# Nanobody substitutions on an acidic and basic patch of a peroxiredoxin

The surface covered by the binder is a mixed one: an acidic stretch borders lysines and an exposed loop. It belongs to thioredoxin-dependent peroxiredoxin from Sutterellaceae, an enzyme family that reduces peroxides. The binder is a nanobody, which meets this surface through its three variable loops, CDR1, CDR2 and CDR3. All structures and binding outcomes described here were computed from modelled complexes; none was measured.

Target sequence: MTDGRDLKAGDKAPDFELMTDAGESVRLSELRGHKVILYFYPEDNTPGCTAQAQDFRDTIKDFKALGYSIYGVSNDNQASHCDFRDRYKLTFPLLCDTDRTVSNLYGVMTEQVKDGKPRIRIERSTFVIDENGVLTHVLRNVVARVHVGELLKLLSGKDA

Starting nanobody sequence: EVQLLESGGGLVQAGDSLRLSCAASGRTFSIFAMGWFRQAPGKEREFVAAIRPRNGRTYYADSVKGRFTISRDNAKNTVYLQMNSLKPEDTAIYYCAADTAFDTEGYKLADLMDYWGQGTQVTVSS

Folding the sequences together gives this model.
């Protein structure tokens, strides 16, 4: 049994199907032939998640020039994603992982003990997937306000 | 790789109708948001209409609402633009475009389309 926390570059990205904020399904295996940036974030409309999404929006042309499509994933529902994208004019799909199945599959759900109580959080993570569905980068616990710029440099072959 | 081939353009009189077709070849057509853009001489390429791949939801520029209808036939890998009540200001090169990202607002932005056709001329004389 493959644990999502063991995913590494060279592994096949686990397949899934999720609904977008626009009410359409996306199945990862149907995206063969296209490069994919799949990023997980904790929660719509929070400061870090908003900054990261705005950075992707503002640089999306650069990523598309490198052949990438961008997909954001959180546990928020479609209504929340619609509000988030409308408020900040996001130009890429937001995927609704409301039952956390895909977050668990990619190993981005972690348990924390805070003030003596267990709680679950999303590790801010980015999975870069090539046109054959193979992970080329697995980037975990990234810093929201600098990650997009660093990712773009990494994928353009600068400052890898 | 995806190739898009437009057809159906021509010269018509104001008030006439035309139907444009865009045949897609290559990988899975059913995952593409498809759209039409147009470019008049000396102007930037502008959004005309789009249709989403699965739920079939359609979007139109305000200037064509009520006159133009976009549709798709996934079995034939083809998208259509039915243009009714044509006006001289509809004169332009019409381009078919496709995008795999499924985003809600990106279908209106020419810079975000993954594939383009070669264009077909529509000329509406008064």
């Amino acid at each position: 049994m493959t644990d999502g926390r063991d995913l590494k570059a060279g592994d096949k990205a686990p397949d899934f199907e999720l609904m977008t904020d626009a009410g359409e399904s996306v199945r990862l295996s149907e995206l063969r032939g296209h490069k994919v940036i799949l990023y997980f974030y904790p929660e719509d409309n929070t400061p870090g998640c908003t900054a990261q999404a705005q950075d992707f929006r503002d640089t999306i042309k650069d990523f598309k020039a490198l052949g990438y499509s961008i997909y954001g994933v959180s546990n928020d529902n479609q209504a929340s994603h619609c509000d988030f994208r409308d408020r900040y004019k996001l130009t890429f799909p937001l995927l609704c992982d409301t039952d956390r199945t895909v977050s668990n599959l990619y190993g981005v759900m972690t348990e924390q003990v805070k003030d003596g109580k267990p709680r679950i959080r999303i590790e801010r993570s980015t999975f870069v997937i090539d046109e054959n569905g193979v992970l080329t980068h697995v980037l975990r616990n990234v810093v929201a306000r600098v990650h997009v710029g660093e990712l773009l440099k990494l994928l353009s072959g600068k400052d890898a | 790789e995806v190739q898009l081939l437009e057809s159906g353009g021509g010269l018509v009189q104001a008030g006439d109708s035309l139907r444009l077709s865009c045949a897609a070849s290559g990988r899975t057509f059913s995952i593409f948001a498809m759209g039409w853009f147009r470019q008049a001489p000396g102007k930037e390429r502008e959004f005309v209409a789009a249709i989403r791949p699965r739920n079939g939801r359609t979007y139109y520029a305000d200037s064509v609402k009520g006159r133009f209808t976009i549709s798709r036939d996934n079995a034939k890998n083809t998208v259509y633009l039915q243009m009714n009540s044509l006006k001289p200001e509809d004169t332009a090169i019409y381009y078919c475009a496709a995008d795999t990202a499924f985003d809600t607002e990106g279908y209106k932005l020419a810079d975000l389309m993954d594939y383009w056709g070669q264009g077909t001329q529509v000329t509406v004389s008064s």

Residues are numbered sequentially along each chain, not by an antibody scheme. In the starting model, CDR2 lay against the target's acidic side, where binder Arg52 paired with target Glu24 and binder Arg54 with target Glu30. CDR3 covered the basic side: binder Asp99 and Asp114 paired with target Lys64, and binder Asp111 with target Lys61. Binder Leu112 packed between those lysines and target Thr91. This design was the first reference.

## 1. p.Arg52Ser + p.Pro53Trp

This CDR2 double substitution was predicted to destabilize the complex. In the reference, Arg52 formed a salt bridge with target Glu24, and Pro53 packed against the same residue. The variant's model was too uncertain to show what replaced those contacts. Serine carries no charge, so a lost attraction to Glu24 may have contributed, but the effect of Trp53 could not be separated from it. The reference was retained.

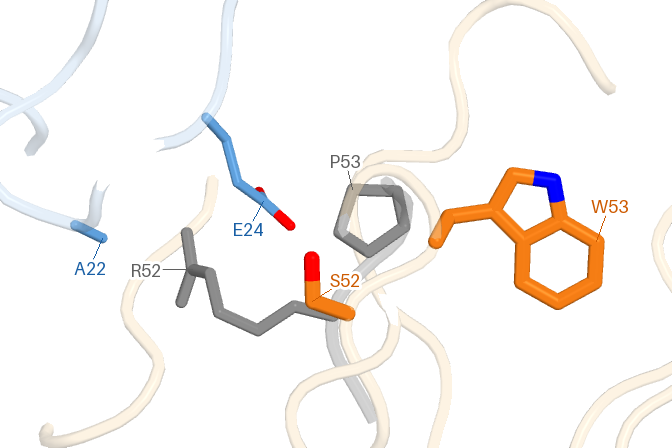
Close-up of p.Arg52Ser + p.Pro53Trp laid onto the earlier design's pose, with old side chains gray, new ones orange, and target residues Ala22 and Glu24 blue. Dashes in these pictures mark polar contacts in a single prediction; the text goes by what most predictions agree on, which may be fewer bonds.

## 2. p.Thr100His

A single substitution in CDR3, p.Thr100His, was predicted to stabilize the complex. Thr100 had packed on target His34, while its backbone hydrogen-bonded to target Tyr71. His100 kept the packing on His34 and added side-chain hydrogen bonds to target His34 and Ser69. The backbone bond to Tyr71 passed to neighbouring Ala101, and Leu112 gained packing on target Ile60. The likely advantage was a larger, polar ring that could pack and hydrogen-bond at once. The variant became the new reference.

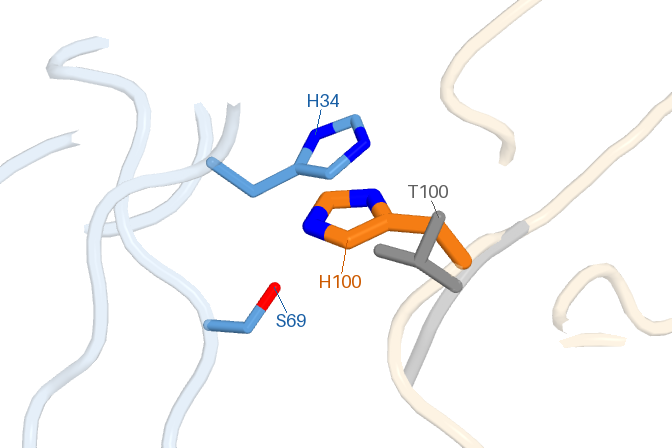
Close-up of p.Thr100His, with target residues His34 and Ser69 drawn.

## 3. p.Arg54Tyr + p.Asp99Thr

Here one substitution fell in CDR2 and the other in CDR3, and together they were predicted to destabilize the complex strongly. Arg54 had paired with target Glu30 and packed on Glu24, which its backbone also hydrogen-bonded. Asp99 had formed a salt bridge with target Lys64. Neither new side chain was placed reliably. Both substitutions removed a charge facing an opposite charge, a plausible reason for the loss, though their shares remained unknown. The reference stood.

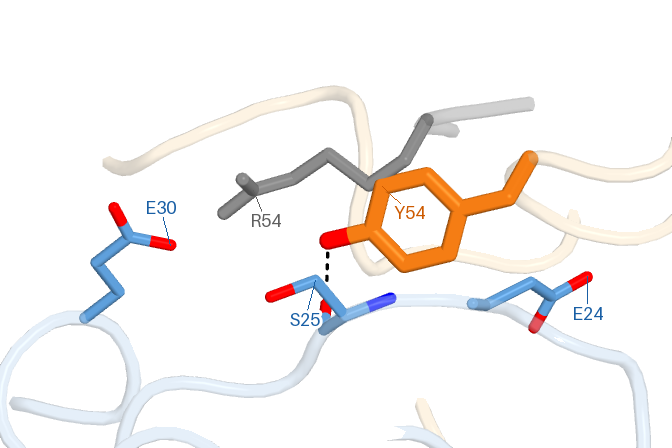
Close-up of p.Arg54Tyr, with target residues Glu24, Ser25 and Glu30 drawn.

## 4. p.Ile31Tyr + p.Thr104Tyr + p.Asp114Glu

The triple variant, spanning CDR1 and CDR3, was predicted to destabilize the complex. Ile31 had made only slight contact with target Glu30 and His34. Thr104 had hydrogen-bonded to target Asp21 and packed on Arg85, and Asp114 had paired with Lys64. The new contacts could not be read with confidence. Glutamate preserved the negative charge at 114, so charge loss was not an explanation; the bulk of the two tyrosines may have fitted poorly, but the model did not establish this. The reference was unchanged.

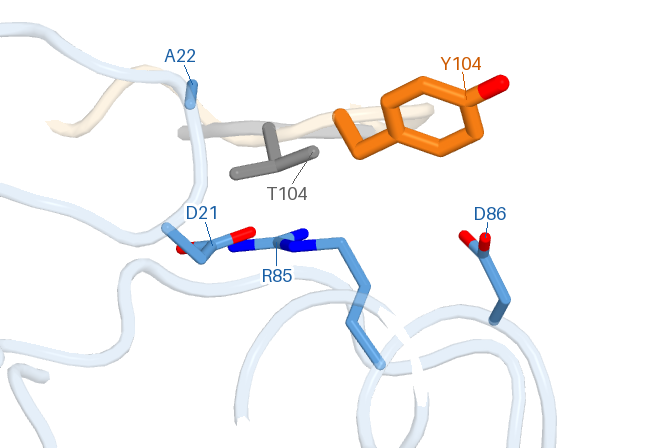
Close-up of p.Thr104Tyr, with target residues Asp21, Ala22, Arg85 and Asp86 drawn.

## 5. p.Asp99Glu

For p.Asp99Glu in CDR3, the predicted stability of the complex was essentially unchanged. The salt bridge between Asp99 and target Lys64 gave way to a glancing contact from Glu99, and Thr104 lost its hydrogen bond to target Asp21. Glutamate has the same charge on a longer side chain, so some attraction to Lys64 may have survived despite the weaker modelled contact. With no gain predicted, the reference was kept.

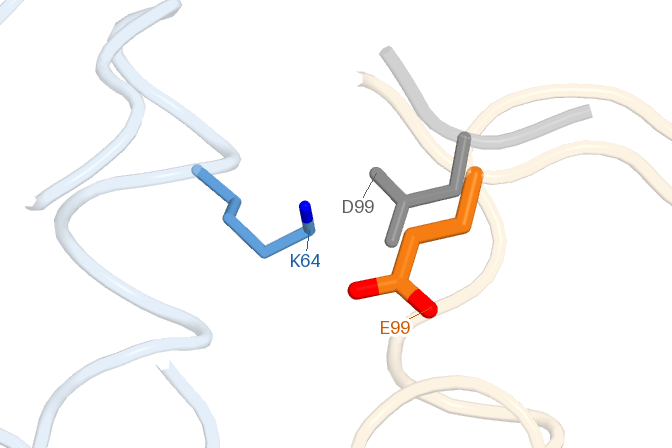
Close-up of p.Asp99Glu, with target residue Lys64 drawn.

## 6. p.Arg54Tyr + p.Asp103Asn + p.Glu105Asn

This combination of one CDR2 and two CDR3 substitutions was predicted to destabilize the complex strongly. It removed Arg54, the partner of target Glu30, and two acidic residues. Asp103 had packed on target Thr91 and hydrogen-bonded to the backbone of Phe92. Glu105 had packed on Arg85 and Thr91 and paired with Arg85, although it also sat near the like-charged Asp86. The replacement contacts were unclear. Loss of charge pairing at 54 and 105 could account for the result, but no single substitution could be blamed. The reference was carried forward.

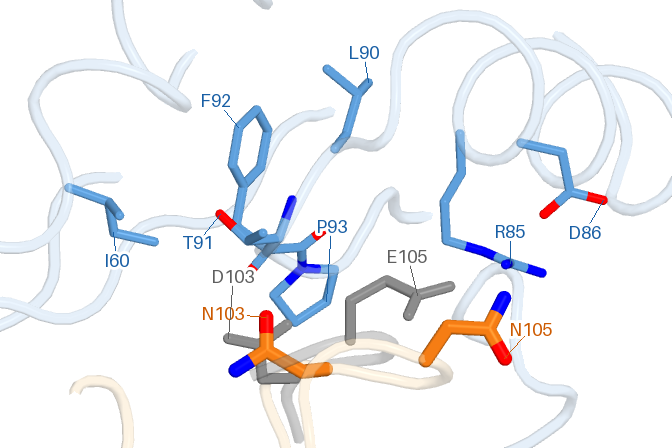
Close-up of p.Asp103Asn + p.Glu105Asn laid onto the earlier design's pose, with target residues Ile60, Arg85, Asp86, Leu90, Thr91, Phe92 and Pro93 drawn.

## 7. p.Phe32Tyr + p.Pro53Ala + p.Arg54Asn

The three substitutions, one in CDR1 and two in CDR2, were predicted to destabilize the complex strongly. In the reference, Phe32 had no steady contact with the target, Pro53 packed on target Glu24, and Arg54 bridged to Glu30 while also engaging Glu24. None of the new side chains had a dependable position. Asparagine is polar but uncharged, so it could not replace the salt bridge to Glu30; this may have mattered, though the substitutions were not separated. The reference remained in place.

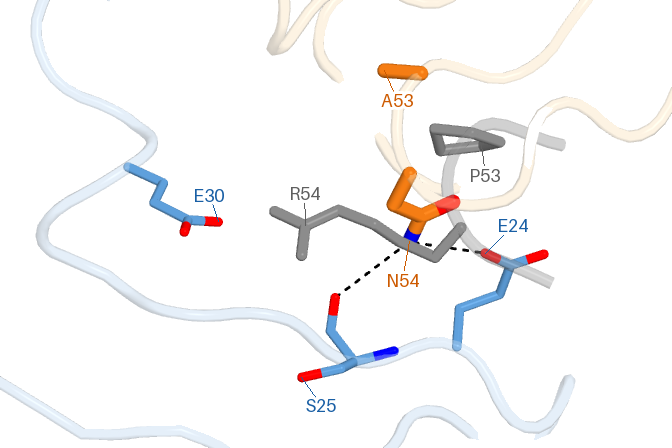
Close-up of p.Pro53Ala + p.Arg54Asn, with target residues Glu24, Ser25 and Glu30 drawn.

## 8. p.Asp99Pro + p.Phe102Tyr + p.Leu109Tyr

All three substitutions lay in CDR3, and the variant was predicted to destabilize the complex. Some packing increased: Tyr102 touched target Leu31 as well as Val26, and Tyr109 packed on Thr91, which Leu109 had only grazed. Against this, Pro99 made no steady contact in place of the Asp99–Lys64 salt bridge. Hydrogen bonds from His100 to target Ser69, from the Ala101 backbone to Tyr71 and from Thr104 to Asp21 also disappeared. The added packing may not have compensated for these polar losses. The reference was not replaced.

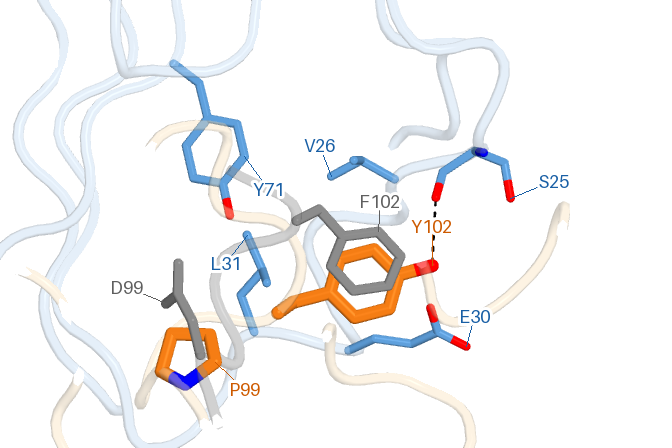
Close-up of p.Asp99Pro + p.Phe102Tyr with the old binder laid onto the new pose and target residues Ser25, Val26, Glu30, Leu31 and Tyr71 drawn.

## 9. p.Arg54Lys + p.Asp103Gly + p.Thr104Val

This variant, with one substitution in CDR2 and two in CDR3, was predicted to stabilize the complex strongly. Lys54 retained the salt bridge to target Glu30, the backbone hydrogen bond to Glu24 and the packing there, and its side chain also hydrogen-bonded to the backbone of Ser25. Gly103 gave up Asp103's packing on Thr91 and hydrogen bond to the Phe92 backbone. Val104 exchanged Thr104's hydrogen bond to Asp21 for packing on Ala22, while still packing on Arg85. Retained positive charge at 54 fitted the outcome, but the gain belonged to the combination. The variant became the new reference.

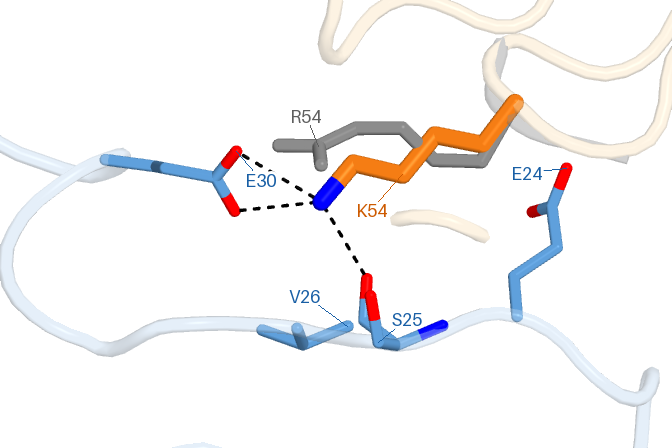
Close-up of p.Arg54Lys, with target residues Glu24, Ser25, Val26 and Glu30 drawn.

## 10. p.Asn55Thr + p.Gly56Arg

The CDR2 pair was predicted to destabilize the complex. Asn55 had hydrogen-bonded through its side chain to the backbone of target Ala22, and through its own backbone to Glu24. Thr55 kept the latter and gained a side-chain bond to Glu24, but lost the one to Ala22. Arg56 touched Glu24 no more firmly than Gly56 had. Nearby, Arg52 lost its salt bridge to Glu24, and Lys54 its packing there. This disturbance of the acidic contact may explain the decline, without showing which substitution caused it. The reference was retained.

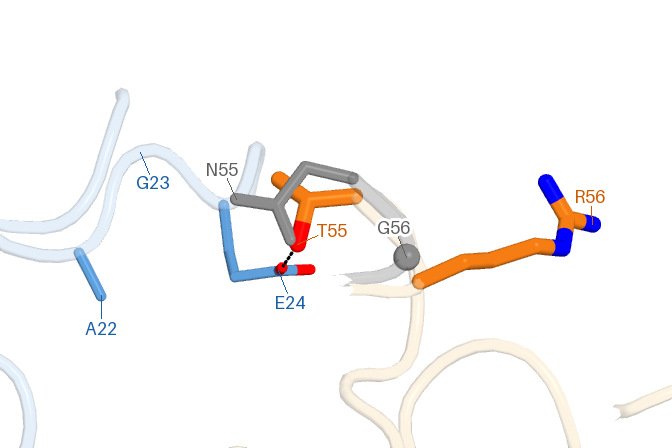
Close-up of p.Asn55Thr + p.Gly56Arg, with target residues Ala22, Gly23 and Glu24 drawn.

## 11. p.Phe102Val

On its own, p.Phe102Val in CDR3 was predicted to leave the stability of the complex about the same. Phe102's packing on target Val26 was lost, and Val102 only grazed Thr91. Elsewhere, the Gly103 backbone formed a hydrogen bond with the backbone of Thr91, Asn55 bonded to the backbone of Gly23, and Glu105 packed on Arg85, while Arg52 lost packing on Ala22. These gains may have offset the smaller side chain's lost contact. The reference did not change.

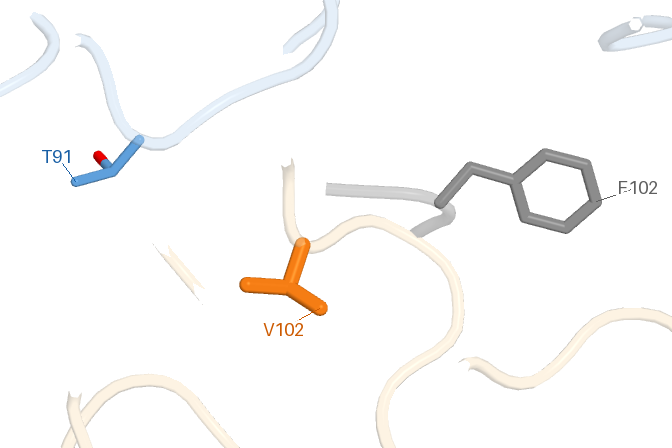
Close-up of p.Phe102Val with the old binder laid onto the new pose and target residue Thr91 drawn.

## 12. p.Asp99Glu

Retested in the newer reference, p.Asp99Glu again was predicted to have little effect on the stability of the complex. This time Glu99 preserved the salt bridge with target Lys64. The shared negative charge offered a simple reason for the similar outcome. Asp99 was kept in the reference.

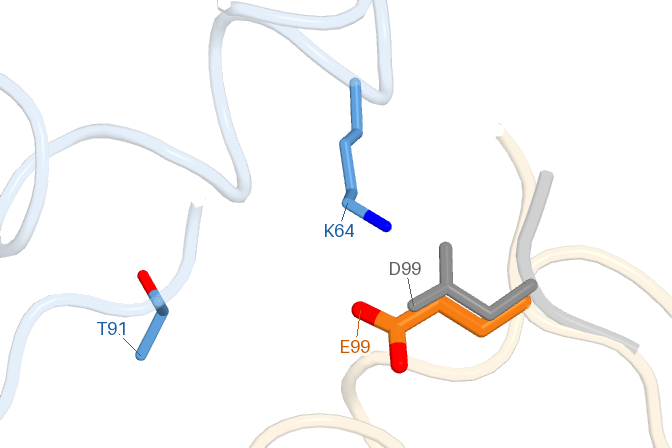
Close-up of p.Asp99Glu, with target residues Lys64 and Thr91 drawn.

## 13. p.Lys54Leu

The single CDR2 substitution p.Lys54Leu was predicted to destabilize the complex strongly. Leu54 retained the backbone hydrogen bond to target Glu24 and packed on Glu24 and Ser25. It lost the salt bridge to Glu30 and the side-chain hydrogen bond to the Ser25 backbone; Leu112 also lost packing on Lys61. Because packing at 54 persisted, the missing charge was the likeliest cause. The reference stood.

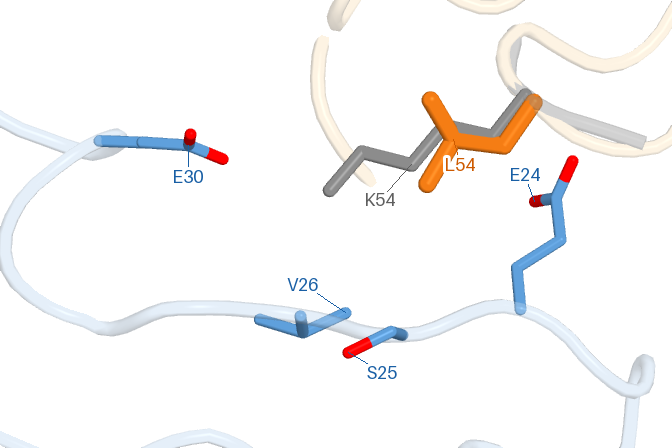
Close-up of p.Lys54Leu, with target residues Glu24, Ser25, Val26 and Glu30 drawn.

## 14. p.Phe102Val + p.Asp114Ser

This CDR3 pair was predicted to stabilize the complex. Val102 again grazed target Thr91 instead of packing on Val26, while Ser114 barely met Lys64 in place of Asp114's salt bridge. Ala101 gained packing on Ser69 and Tyr71, and the backbones of Gly103 and Thr91 hydrogen-bonded; Arg52 lost packing on Ala22. Since p.Phe102Val alone had made little difference, p.Asp114Ser appeared to matter in this pairing, but it was not tested alone. The direct contacts did not explain why losing a salt bridge should help. The variant became the new reference.

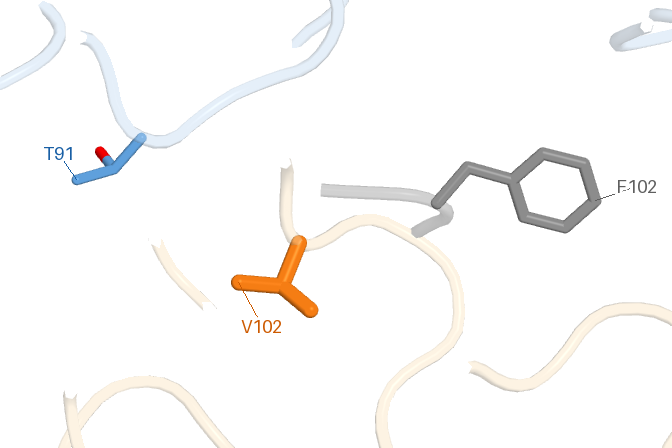
Close-up of p.Phe102Val with the old binder laid onto the new pose and target residue Thr91 drawn.

## 15. p.Asn55Ser + p.Asp111Trp

Combining a CDR2 and a CDR3 substitution, this variant was predicted to destabilize the complex strongly. Ser55 hydrogen-bonded to target Glu24 but lost Asn55's bond to the Ala22 backbone and its packing on Glu24. Trp111 packed on Ile60 and Lys61 but could not maintain Asp111's salt bridge with Lys61. Glu105 also lost packing on Arg85, Lys89 and Thr91, although Lys54 gained a hydrogen bond to Ser25. The uncharged tryptophan's loss of attraction to Lys61 was one plausible contributor. The reference was unchanged.

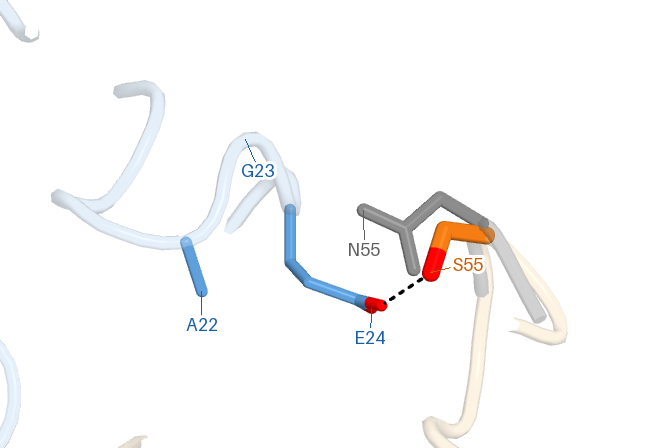
Close-up of p.Asn55Ser, with target residues Ala22, Gly23 and Glu24 drawn.

## 16. p.Lys54Arg + p.His100Gly + p.Val102Phe

The variant returned arginine to 54 and phenylalanine to 102, and placed glycine at 100; it was predicted to destabilize the complex strongly. Lys54 had held Glu30 and the Ser25 backbone, His100 had packed on target His34, and Val102 had only grazed Thr91. The variant's contacts were not resolved reliably. Arginine preserved the positive charge, whereas glycine removed the histidine ring, so lost packing at His34 may have contributed. The combination did not isolate that effect. The reference was retained.

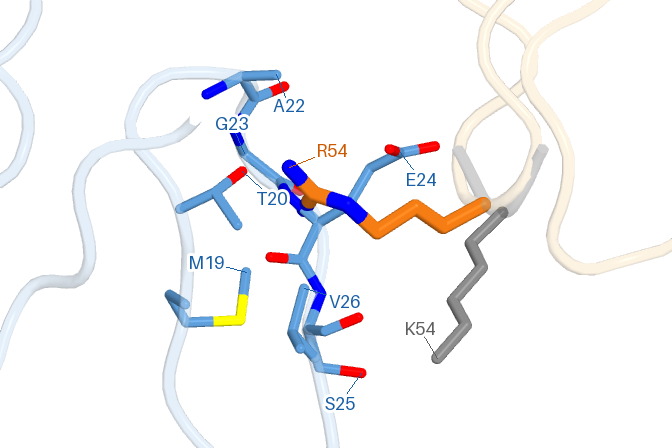
Close-up of p.Lys54Arg laid onto the earlier design's pose, with target residues Met19, Thr20, Ala22, Gly23, Glu24, Ser25 and Val26 drawn.

## Overall best design

The best design was the variant from section 14. It carried p.Arg54Lys, p.Thr100His, p.Phe102Val, p.Asp103Gly, p.Thr104Val and p.Asp114Ser relative to the start, and was predicted to stabilize the complex strongly by comparison. Confidence in its modelled interface was moderate.

Final nanobody sequence: EVQLLESGGGLVQAGDSLRLSCAASGRTFSIFAMGWFRQAPGKEREFVAAIRPKNGRTYYADSVKGRFTISRDNAKNTVYLQMNSLKPEDTAIYYCAADHAVGVEGYKLADLMSYWGQGTQVTVSS

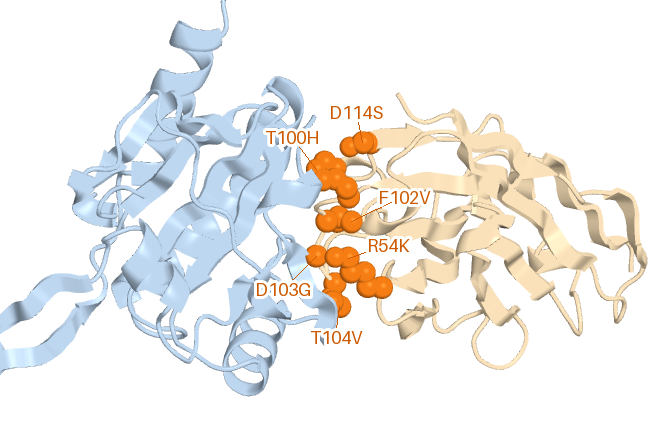
The whole final complex, with the target pale blue, the binder pale orange, and side chains that differ from the start shown as orange spheres.

## What this target wants from a binder

The predictions favored a positive charge at binder position 54, facing target Glu30 and Glu24. Leucine there was strongly unfavorable on its own, and tyrosine and asparagine appeared only in losing combinations. Lysine belonged to the best design, but its advantage over arginine was never isolated. Arg52 and Pro53 were best kept beside Glu24, and Asn55 beside the Ala22 backbone, though the evidence came from combined substitutions.

On the basic side, an acid at 99 suited Lys64, with aspartate and glutamate nearly interchangeable. Asp111 offered the matching charge for Lys61, and its replacement by tryptophan was part of a strongly unfavorable pair. A second acid at 114 was not essential: serine was favored alongside Val102.

At 100, histidine was favored over threonine near target His34 and Ser69. Position 102 tolerated either phenylalanine or valine. Gly103 and Val104 were supported only as part of a successful combination, and Glu105 was best left in place, with similar caution. Above all, the predictions advised against exchanging the charges facing Glu30 for neutral side chains, even when packing remained.